# Substitutions in a minibinder against an AfsR/SARP family regulator

The target was an AfsR/SARP family transcriptional regulator from the Terrabacteria group, possibly a single domain of it.

Target sequence: HETVIAEIERALRAAPLREQLWGQLMIALDRSHRTADAVVAFRRAEAVLRTELGVAPSRYLRDIEASLYTGTVNRAVSLVAM

Starting minibinder sequence: SINSEKVLAYVKTANAPETANLVDAIIYTGGKKAADLLYKIADVLEEKGEKDIVDLAESVIERLQ

This is the structural model for those sequences.
């Protein structure tokens, strides 16, 4: 849903370091057939994490980004995928 | 380089899944301070005292050995 994307983006403005929100955004964008926007969201997450914490994205985000290229993104990529 | 001060501040308020992601990110990023920071994160997690977070702290310590 487009409403879900807007809600996630709003939450990210308040909590830009929360990787789970970035992951949810990427998944929602890809499921809305906006895969290029999902890749951009990953790059934004990477930039914020490197700027604020000095770290690369975790395996959680890296796995979601990789699945954008294979077309296998699903909503179950979450806490358990650790 | 990793910003240890901001990382530790983040860990104090993060939930267990968020902390697990950060630990993985620190390990992946690497660098001279990564191991020392992970020990400090484990100490913070033990002080928080929640069962899921304590289990995470034990997992972090195990991965450093």
């Amino acid at each position: 849903h487009e409403t879900v994307i807007a809600e996630i983006e709003r939450a990210l403005r308040a909590a830009p370091l929360r990787e789970q929100l970035w992951g949810q955004l990427m998944i929602a964008l890809d499921r809305s057939h906006r895969t290029a926007d999902a890749v951009v969201a990953f790059r934004r997450a990477e930039a914020v994490l490197r700027t604020e914490l000095g770290v690369a994205p975790s395996r959680y985000l890296r796995d979601i980004e990789a699945s954008l290229y294979t077309g296998t993104v699903n909503r179950a990529v979450s806490l358990v995928a650790m | 380089s990793i910003n240890s001060e901001k990382v530790l501040a983040y860990v104090k308020t993060a939930n267990a899944p968020e902390t697990a992601n950060l630990v993985d990110a620190i390990i992946y990023t690497g660098g001279k301070k990564a191991a020392d920071l992970l020990y400090k994160i484990a100490d913070v997690l033990e002080e928080k005292g929640e069962k899921d977070i304590v289990d995470l702290a034990e997992s972090v310590i195990e991965r450093l050995q």

All complex structures and effects on binding were computed, not measured.

## 1. I26L

Binder I26, in helix 2, only grazed target V55. With I26L, predicted binding was reduced, and the starting design remained the current lead. Leucine packed against V55, but binder I2 and T29 lost their contacts with it, suggesting that the new contact came at their expense.

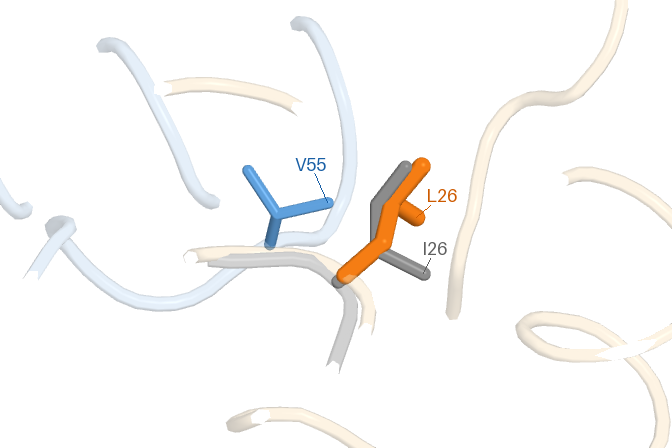
I26L beside target V55, with the old side chain gray, the new one orange and target residues blue. Dashes in these pictures mark polar contacts in a single prediction; the text counts only contacts that most of the models share.

## 2. D24T

In helix 2, binder D24 hydrogen-bonded to the backbone of target R59 and formed a salt bridge with target R62. D24T was predicted to be strongly deleterious. No reliable binding mode emerged, probably because a neutral, branched side chain could not replace the carboxylate.

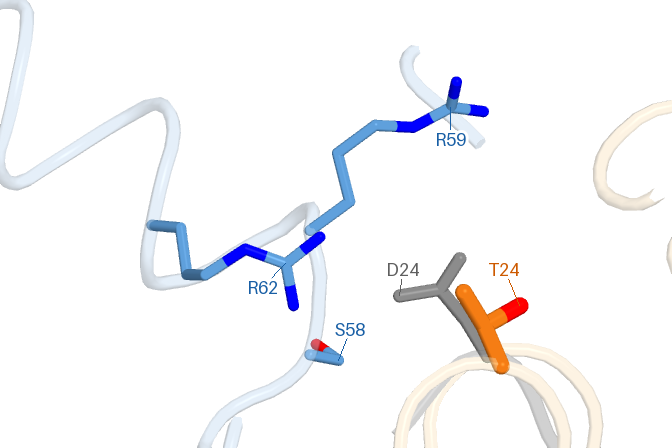
D24T superimposed on the current lead's pose, with target S58, R59 and R62.

## 3. P17L

Binder P17, in helix 2, made marginal contact with target Q20. P17L left predicted binding essentially unchanged and was not kept. Leucine rested more fully on Q20, but the extra packing apparently added little.

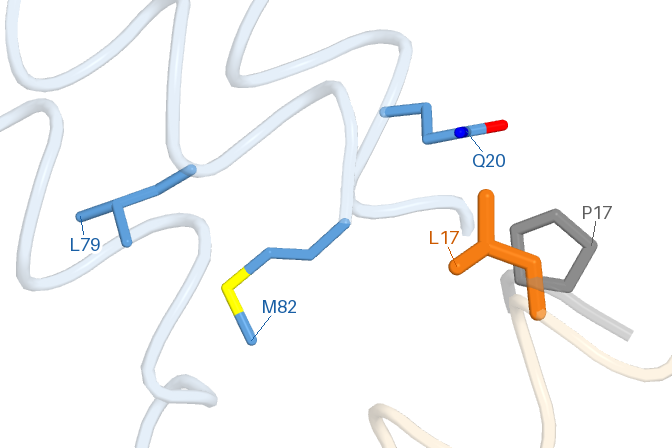
P17L with target Q20, L79 and M82.

## 4. Y28K

Y28K replaced a helix 2 tyrosine that lay against target A56 and R62. The candidate was predicted to bind much more weakly. Its placement was uncertain; lysine may have sacrificed packing while bringing positive charge toward the target's arginines.

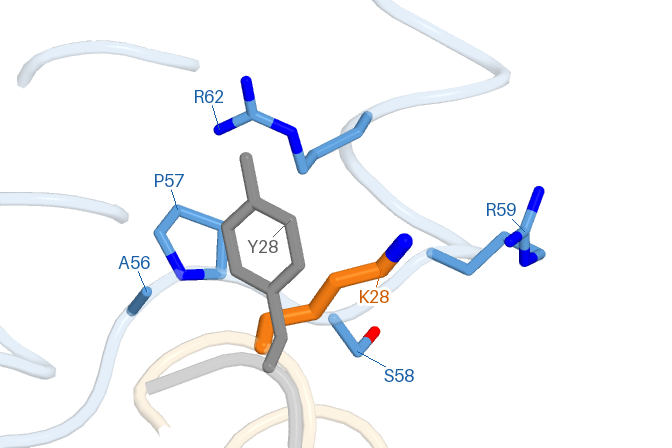
Y28K with target A56, P57, S58, R59 and R62.

## 5. V7N

Binder V7, in helix 1, packed against target L53. Predicted binding was greatly reduced by V7N. The complex could not be modelled with confidence, consistent with the cost of putting a polar amide into a hydrophobic contact.

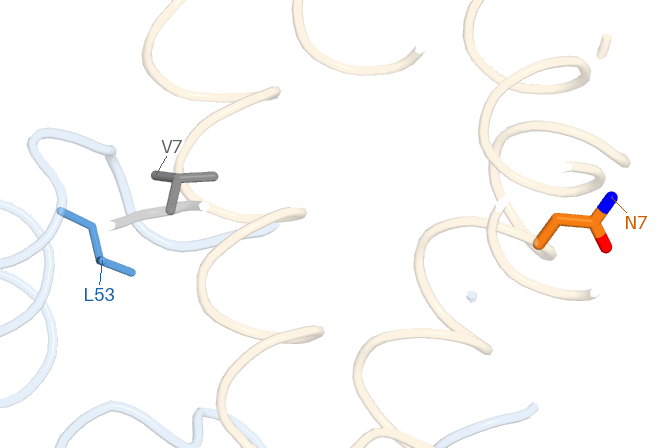
V7N overlaid on the current lead's pose, beside target L53.

## 6. E18L+T29L

Both substitutions fell in helix 2. Binder E18 packed and formed a salt bridge with target R18, while binder T29 touched target V55 and hydrogen-bonded to the backbone of target A56. The pair was predicted to be strongly deleterious. No dependable complex was obtained. Leucine could supply neither polar interaction, but the two losses could not be weighed separately.

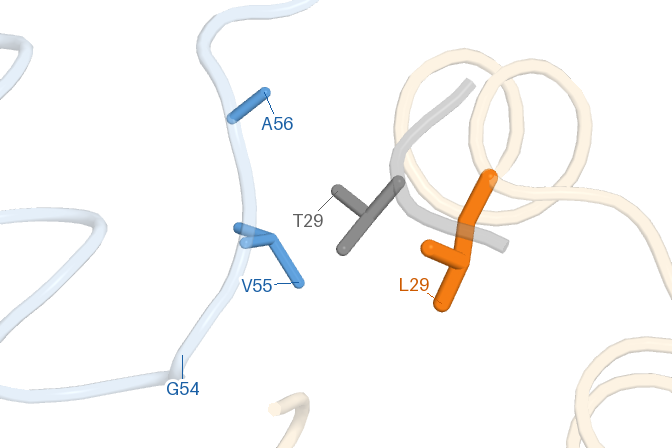
T29L superimposed on the current lead's pose, with target G54, V55 and A56.

## 7. E18D

E18D shortened the binder's acidic partner for target R18 by one methylene. Predicted binding was improved, and the candidate became the current lead. D18 kept the salt bridge and packing with R18 and also contacted target Q20. Elsewhere, binder Y10 gained a hydrogen bond to the backbone of target L17, and binder P17 and N21 packed against target Q20 and E19, respectively. The shorter side chain probably let this end of helix 2 settle closer.

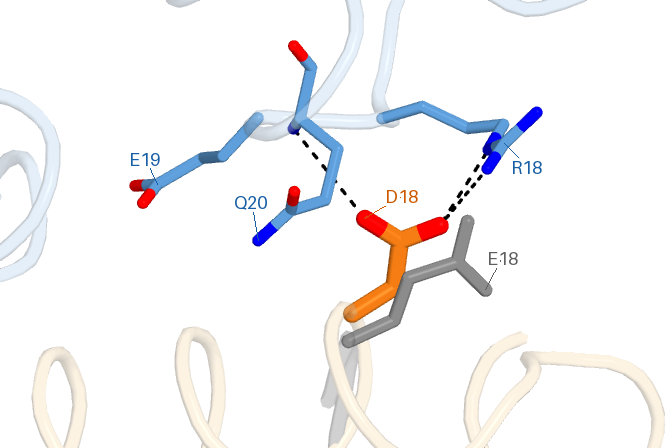
E18D with target R18, E19 and Q20.

## 8. D18Y+A25W

Aromatic residues replaced binder D18, which engaged target R18 and Q20, and binder A25, which sat against target V55 and S58 from helix 2. Much weaker binding was predicted. The binder found no well-defined position. Tryptophan may have been too bulky for the space, although loss of the salt bridge could also have contributed.

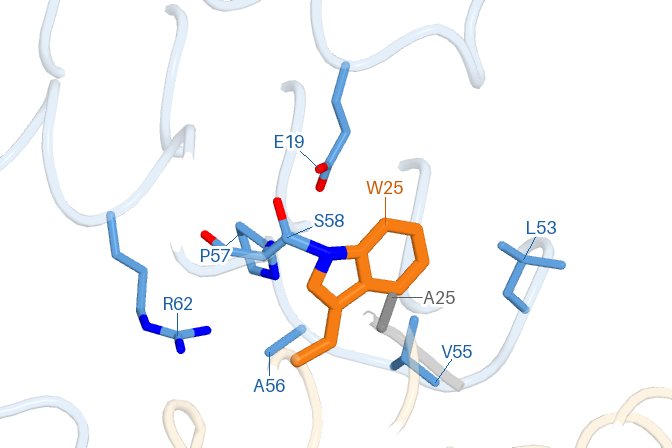
A25W amid target residues including E19, V55 and S58.

## 9. D18N+Y28I

This candidate neutralized binder D18, the salt-bridge partner of target R18, and removed the binder Y28 ring from target A56 and R62. It was predicted to bind more tightly, and both substitutions entered the current lead.

N18 lost the salt bridge but still packed against target R18 and Q20, and it hydrogen-bonded to the backbone of target E19 and Q20. I28 lay against target S58 and R59. Binder N21 also gained a hydrogen bond to target Q20, and binder L22 reached target V55. These contacts plausibly outweighed the lost charge pair, though neither substitution could be credited alone.

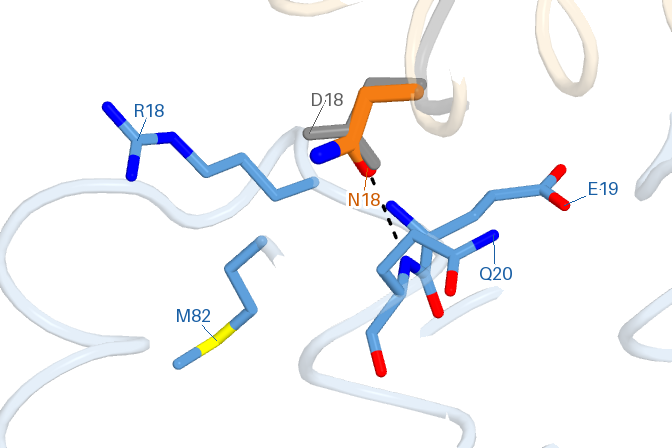
D18N with target R18, E19, Q20 and M82.

## 10. N18Q

N18Q lengthened the binder amide that bonded to the backbone of target E19 and Q20. Predicted binding was sharply reduced. Q18 retained only the packing on target R18. Binder P17 lost its packing and N21 its hydrogen bond with target Q20, and binder L22 left target V55. As with the two acids, the shorter side chain appeared to fit this position better.

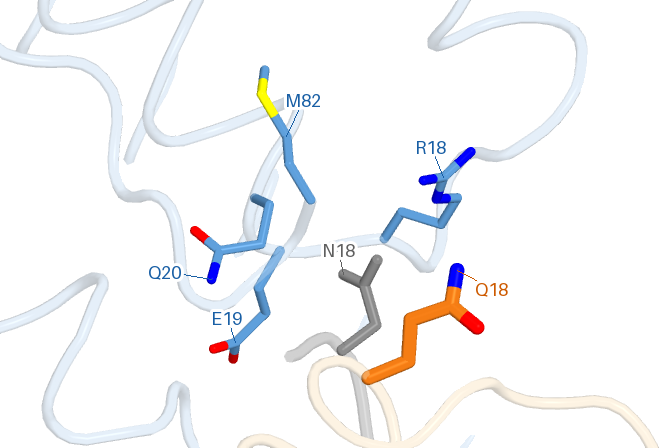
N18Q with target R18, E19, Q20 and M82.

## 11. N21D+D24G

In helix 2 of the current lead, N21 contacted target E19 and Y60 and hydrogen-bonded to target Q20. Binder D24 packed against target S58 and R59, holding the latter through a backbone hydrogen bond and a salt bridge. The double substitution was predicted to be highly deleterious. No convincing complex formed. Glycine removed the carboxylate and may have loosened the helix, while D21 may have repelled target E19.

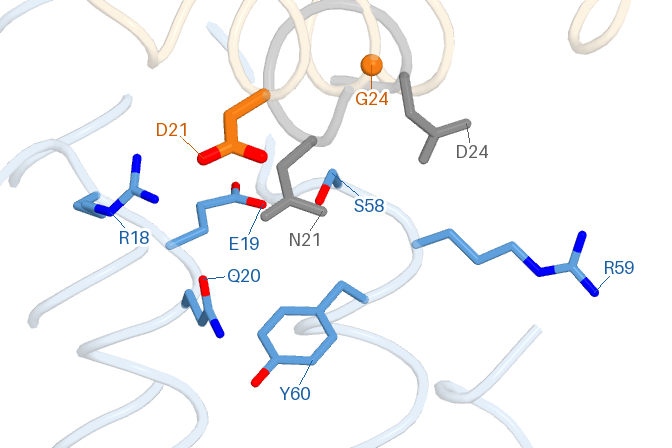
N21D+D24G with target R18, E19, Q20, S58, R59 and Y60.

## 12. A25V

A25V added two methyl groups where the binder met target V55 and S58. The candidate was predicted to bind far more weakly. It could not be placed reliably, suggesting that this close approach left no room for even modest enlargement.

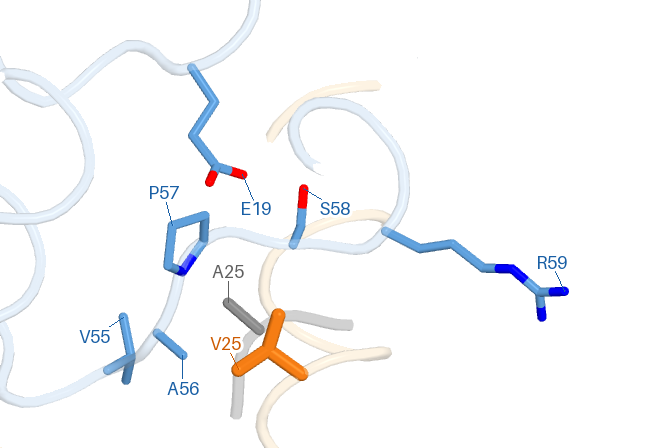
A25V with target E19 and the segment from V55 to R59.

## 13. I2V

Binder I2, in the N-terminal loop, rested on target V55. I2V was predicted to be deleterious. Valine kept that contact, while binder L22 lost its own with V55 and binder R63 moved away from the like-charged target R59. These mixed changes did not clearly explain the result.

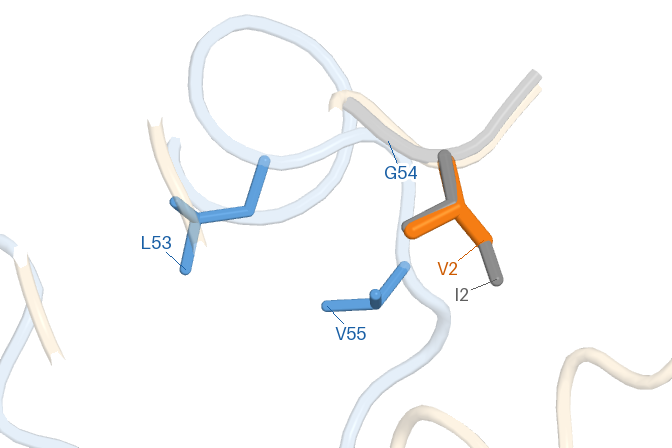
I2V with target L53, G54 and V55.

## 14. N21A

N21A removed the binder amide that hydrogen-bonded to target Q20 and lay against target E19 and Y60. Predicted binding was greatly reduced. The binding mode became uncertain, implying that N21 helped to position helix 2.

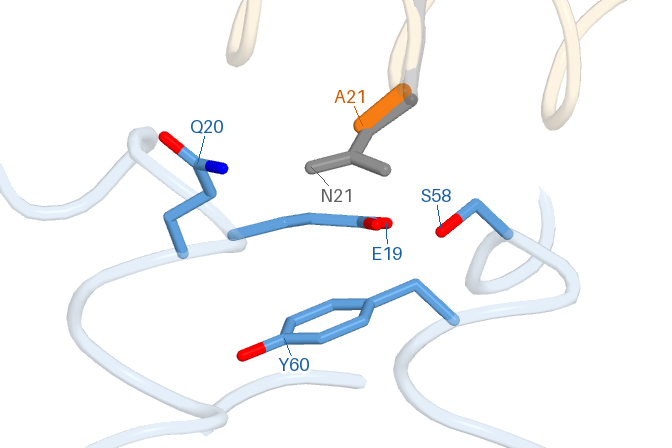
N21A with target E19, Q20, S58 and Y60.

## 15. N15H

Binder N15, in the loop before helix 2, had no persistent target contact. N15H was predicted to be strongly deleterious. Histidine brushed target R18, binder N21 lost its hydrogen bond to target Q20, and binder R63 no longer lay near target R59. An altered loop may have shifted the helix, an indirect effect that the contacts could not establish.

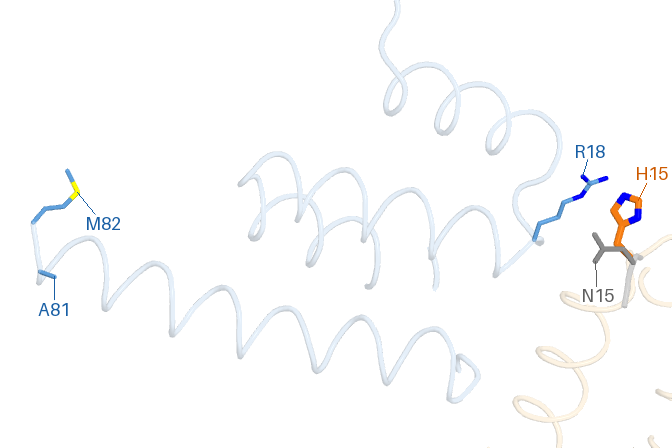
N15H with target R18, A81 and M82.

## 16. T29Q

Binder T29 combined packing on target V55 with a hydrogen bond to the backbone of target A56. With T29Q, much weaker binding was predicted. Glutamine only skimmed target G54, V55 and A56, and was probably too long to reproduce threonine's close fit to this loop.

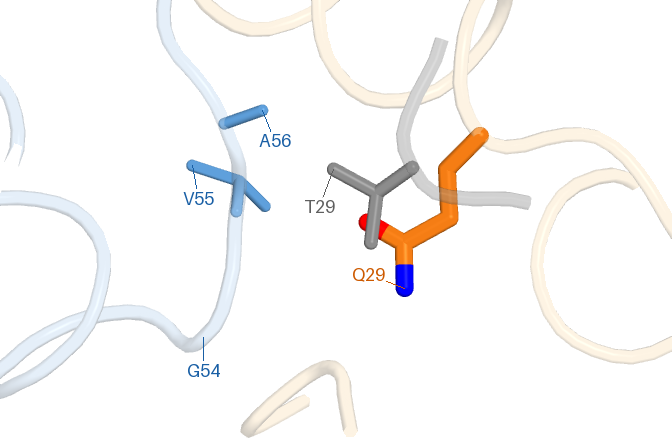
T29Q with target G54, V55 and A56.

## 17. N3D+I28V

Binder N3, in the N-terminal loop, packed against target L53 and shared a main-chain hydrogen bond with it; binder I28 contacted target S58 and R59. Together, the substitutions reduced predicted binding markedly. D3 preserved both interactions, whereas V28 made only glancing contact with target A56, P57, R59 and R62. Lost packing was a plausible cause, but the new charge could not be excluded.

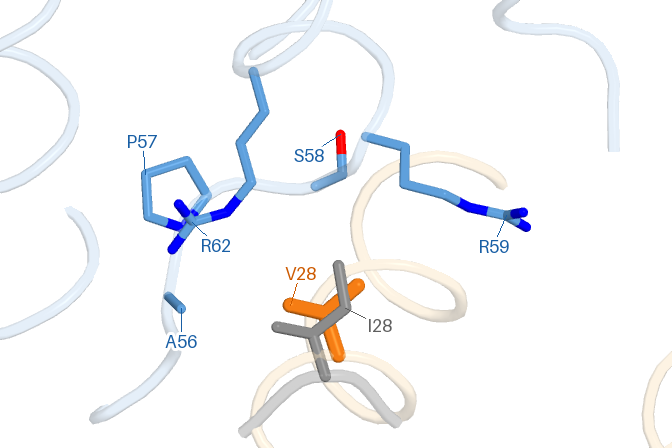
I28V with target A56, P57, S58, R59 and R62.

## 18. K6D+N21V

Binder K6, in helix 1, formed a salt bridge with target E52, and binder N21 engaged target E19, Q20 and Y60. The candidate was predicted to bind far more weakly. No trustworthy arrangement resulted. Charge reversal opposite E52, loss of the N21 hydrogen bond, or both could have been responsible.

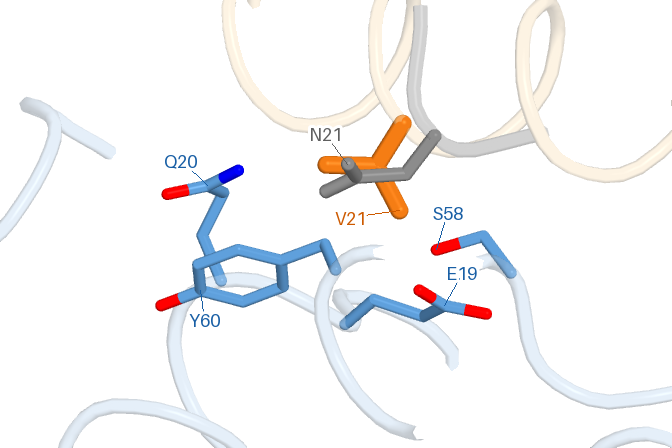
N21V overlaid on the current lead's pose, with target E19, Q20, S58 and Y60.

## 19. T19A

Binder T19, in helix 2, made no consistent contact with the target. T19A was predicted to be beneficial and joined the current lead. Alanine made no steady contact either. Binder L22 left target V55 and binder R63 moved away from target R59, just as with the deleterious I2V, so the contacts did not explain the gain. Alanine's greater helix propensity may have steadied the segment carrying binder N18 and N21.

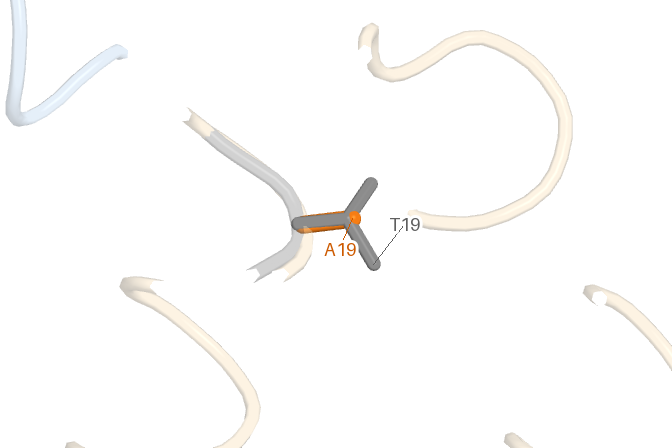
T19A, with no target residue near enough to be drawn.

## Final design and interface preferences

Candidate 19 was the best overall and was predicted to bind much more tightly than the start, with a confidently modelled interface. It carried E18N+T19A+Y28I, position 18 having passed through aspartate.

Final sequence: SINSEKVLAYVKTANAPNAANLVDAIIITGGKKAADLLYKIADVLEEKGEKDIVDLAESVIERLQ

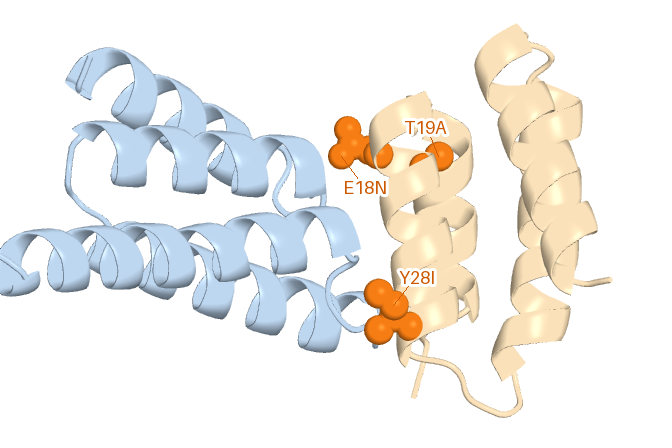
The final complex, with the target pale blue, the binder pale orange and side chains that differ from the start as orange spheres.

The predictions favored an interface carried largely by binder helix 2. Opposite target R18, E19 and Q20, they preferred short polar side chains, with asparagine at binder positions 18 and 21. Along target V55 to R59, they favored aspartate at binder position 24, a small alanine at 25 and threonine at 29, with isoleucine at 28 supported only in combination with D18N. Several of these side chains bonded to the target's backbone, where reach appeared critical.

Nearer the binder's N-terminus, the favored models kept hydrophobic I2 and V7 on target V55 and L53, along with binder N3 on target L53, K6 opposite target E52 and Y10 on target L17. The predictions argued against longer side chains at binder positions 18 and 29, bulk at 25, lysine at 28, a polar amide at 7, histidine at 15, and removal of the polar groups at 21 and 24.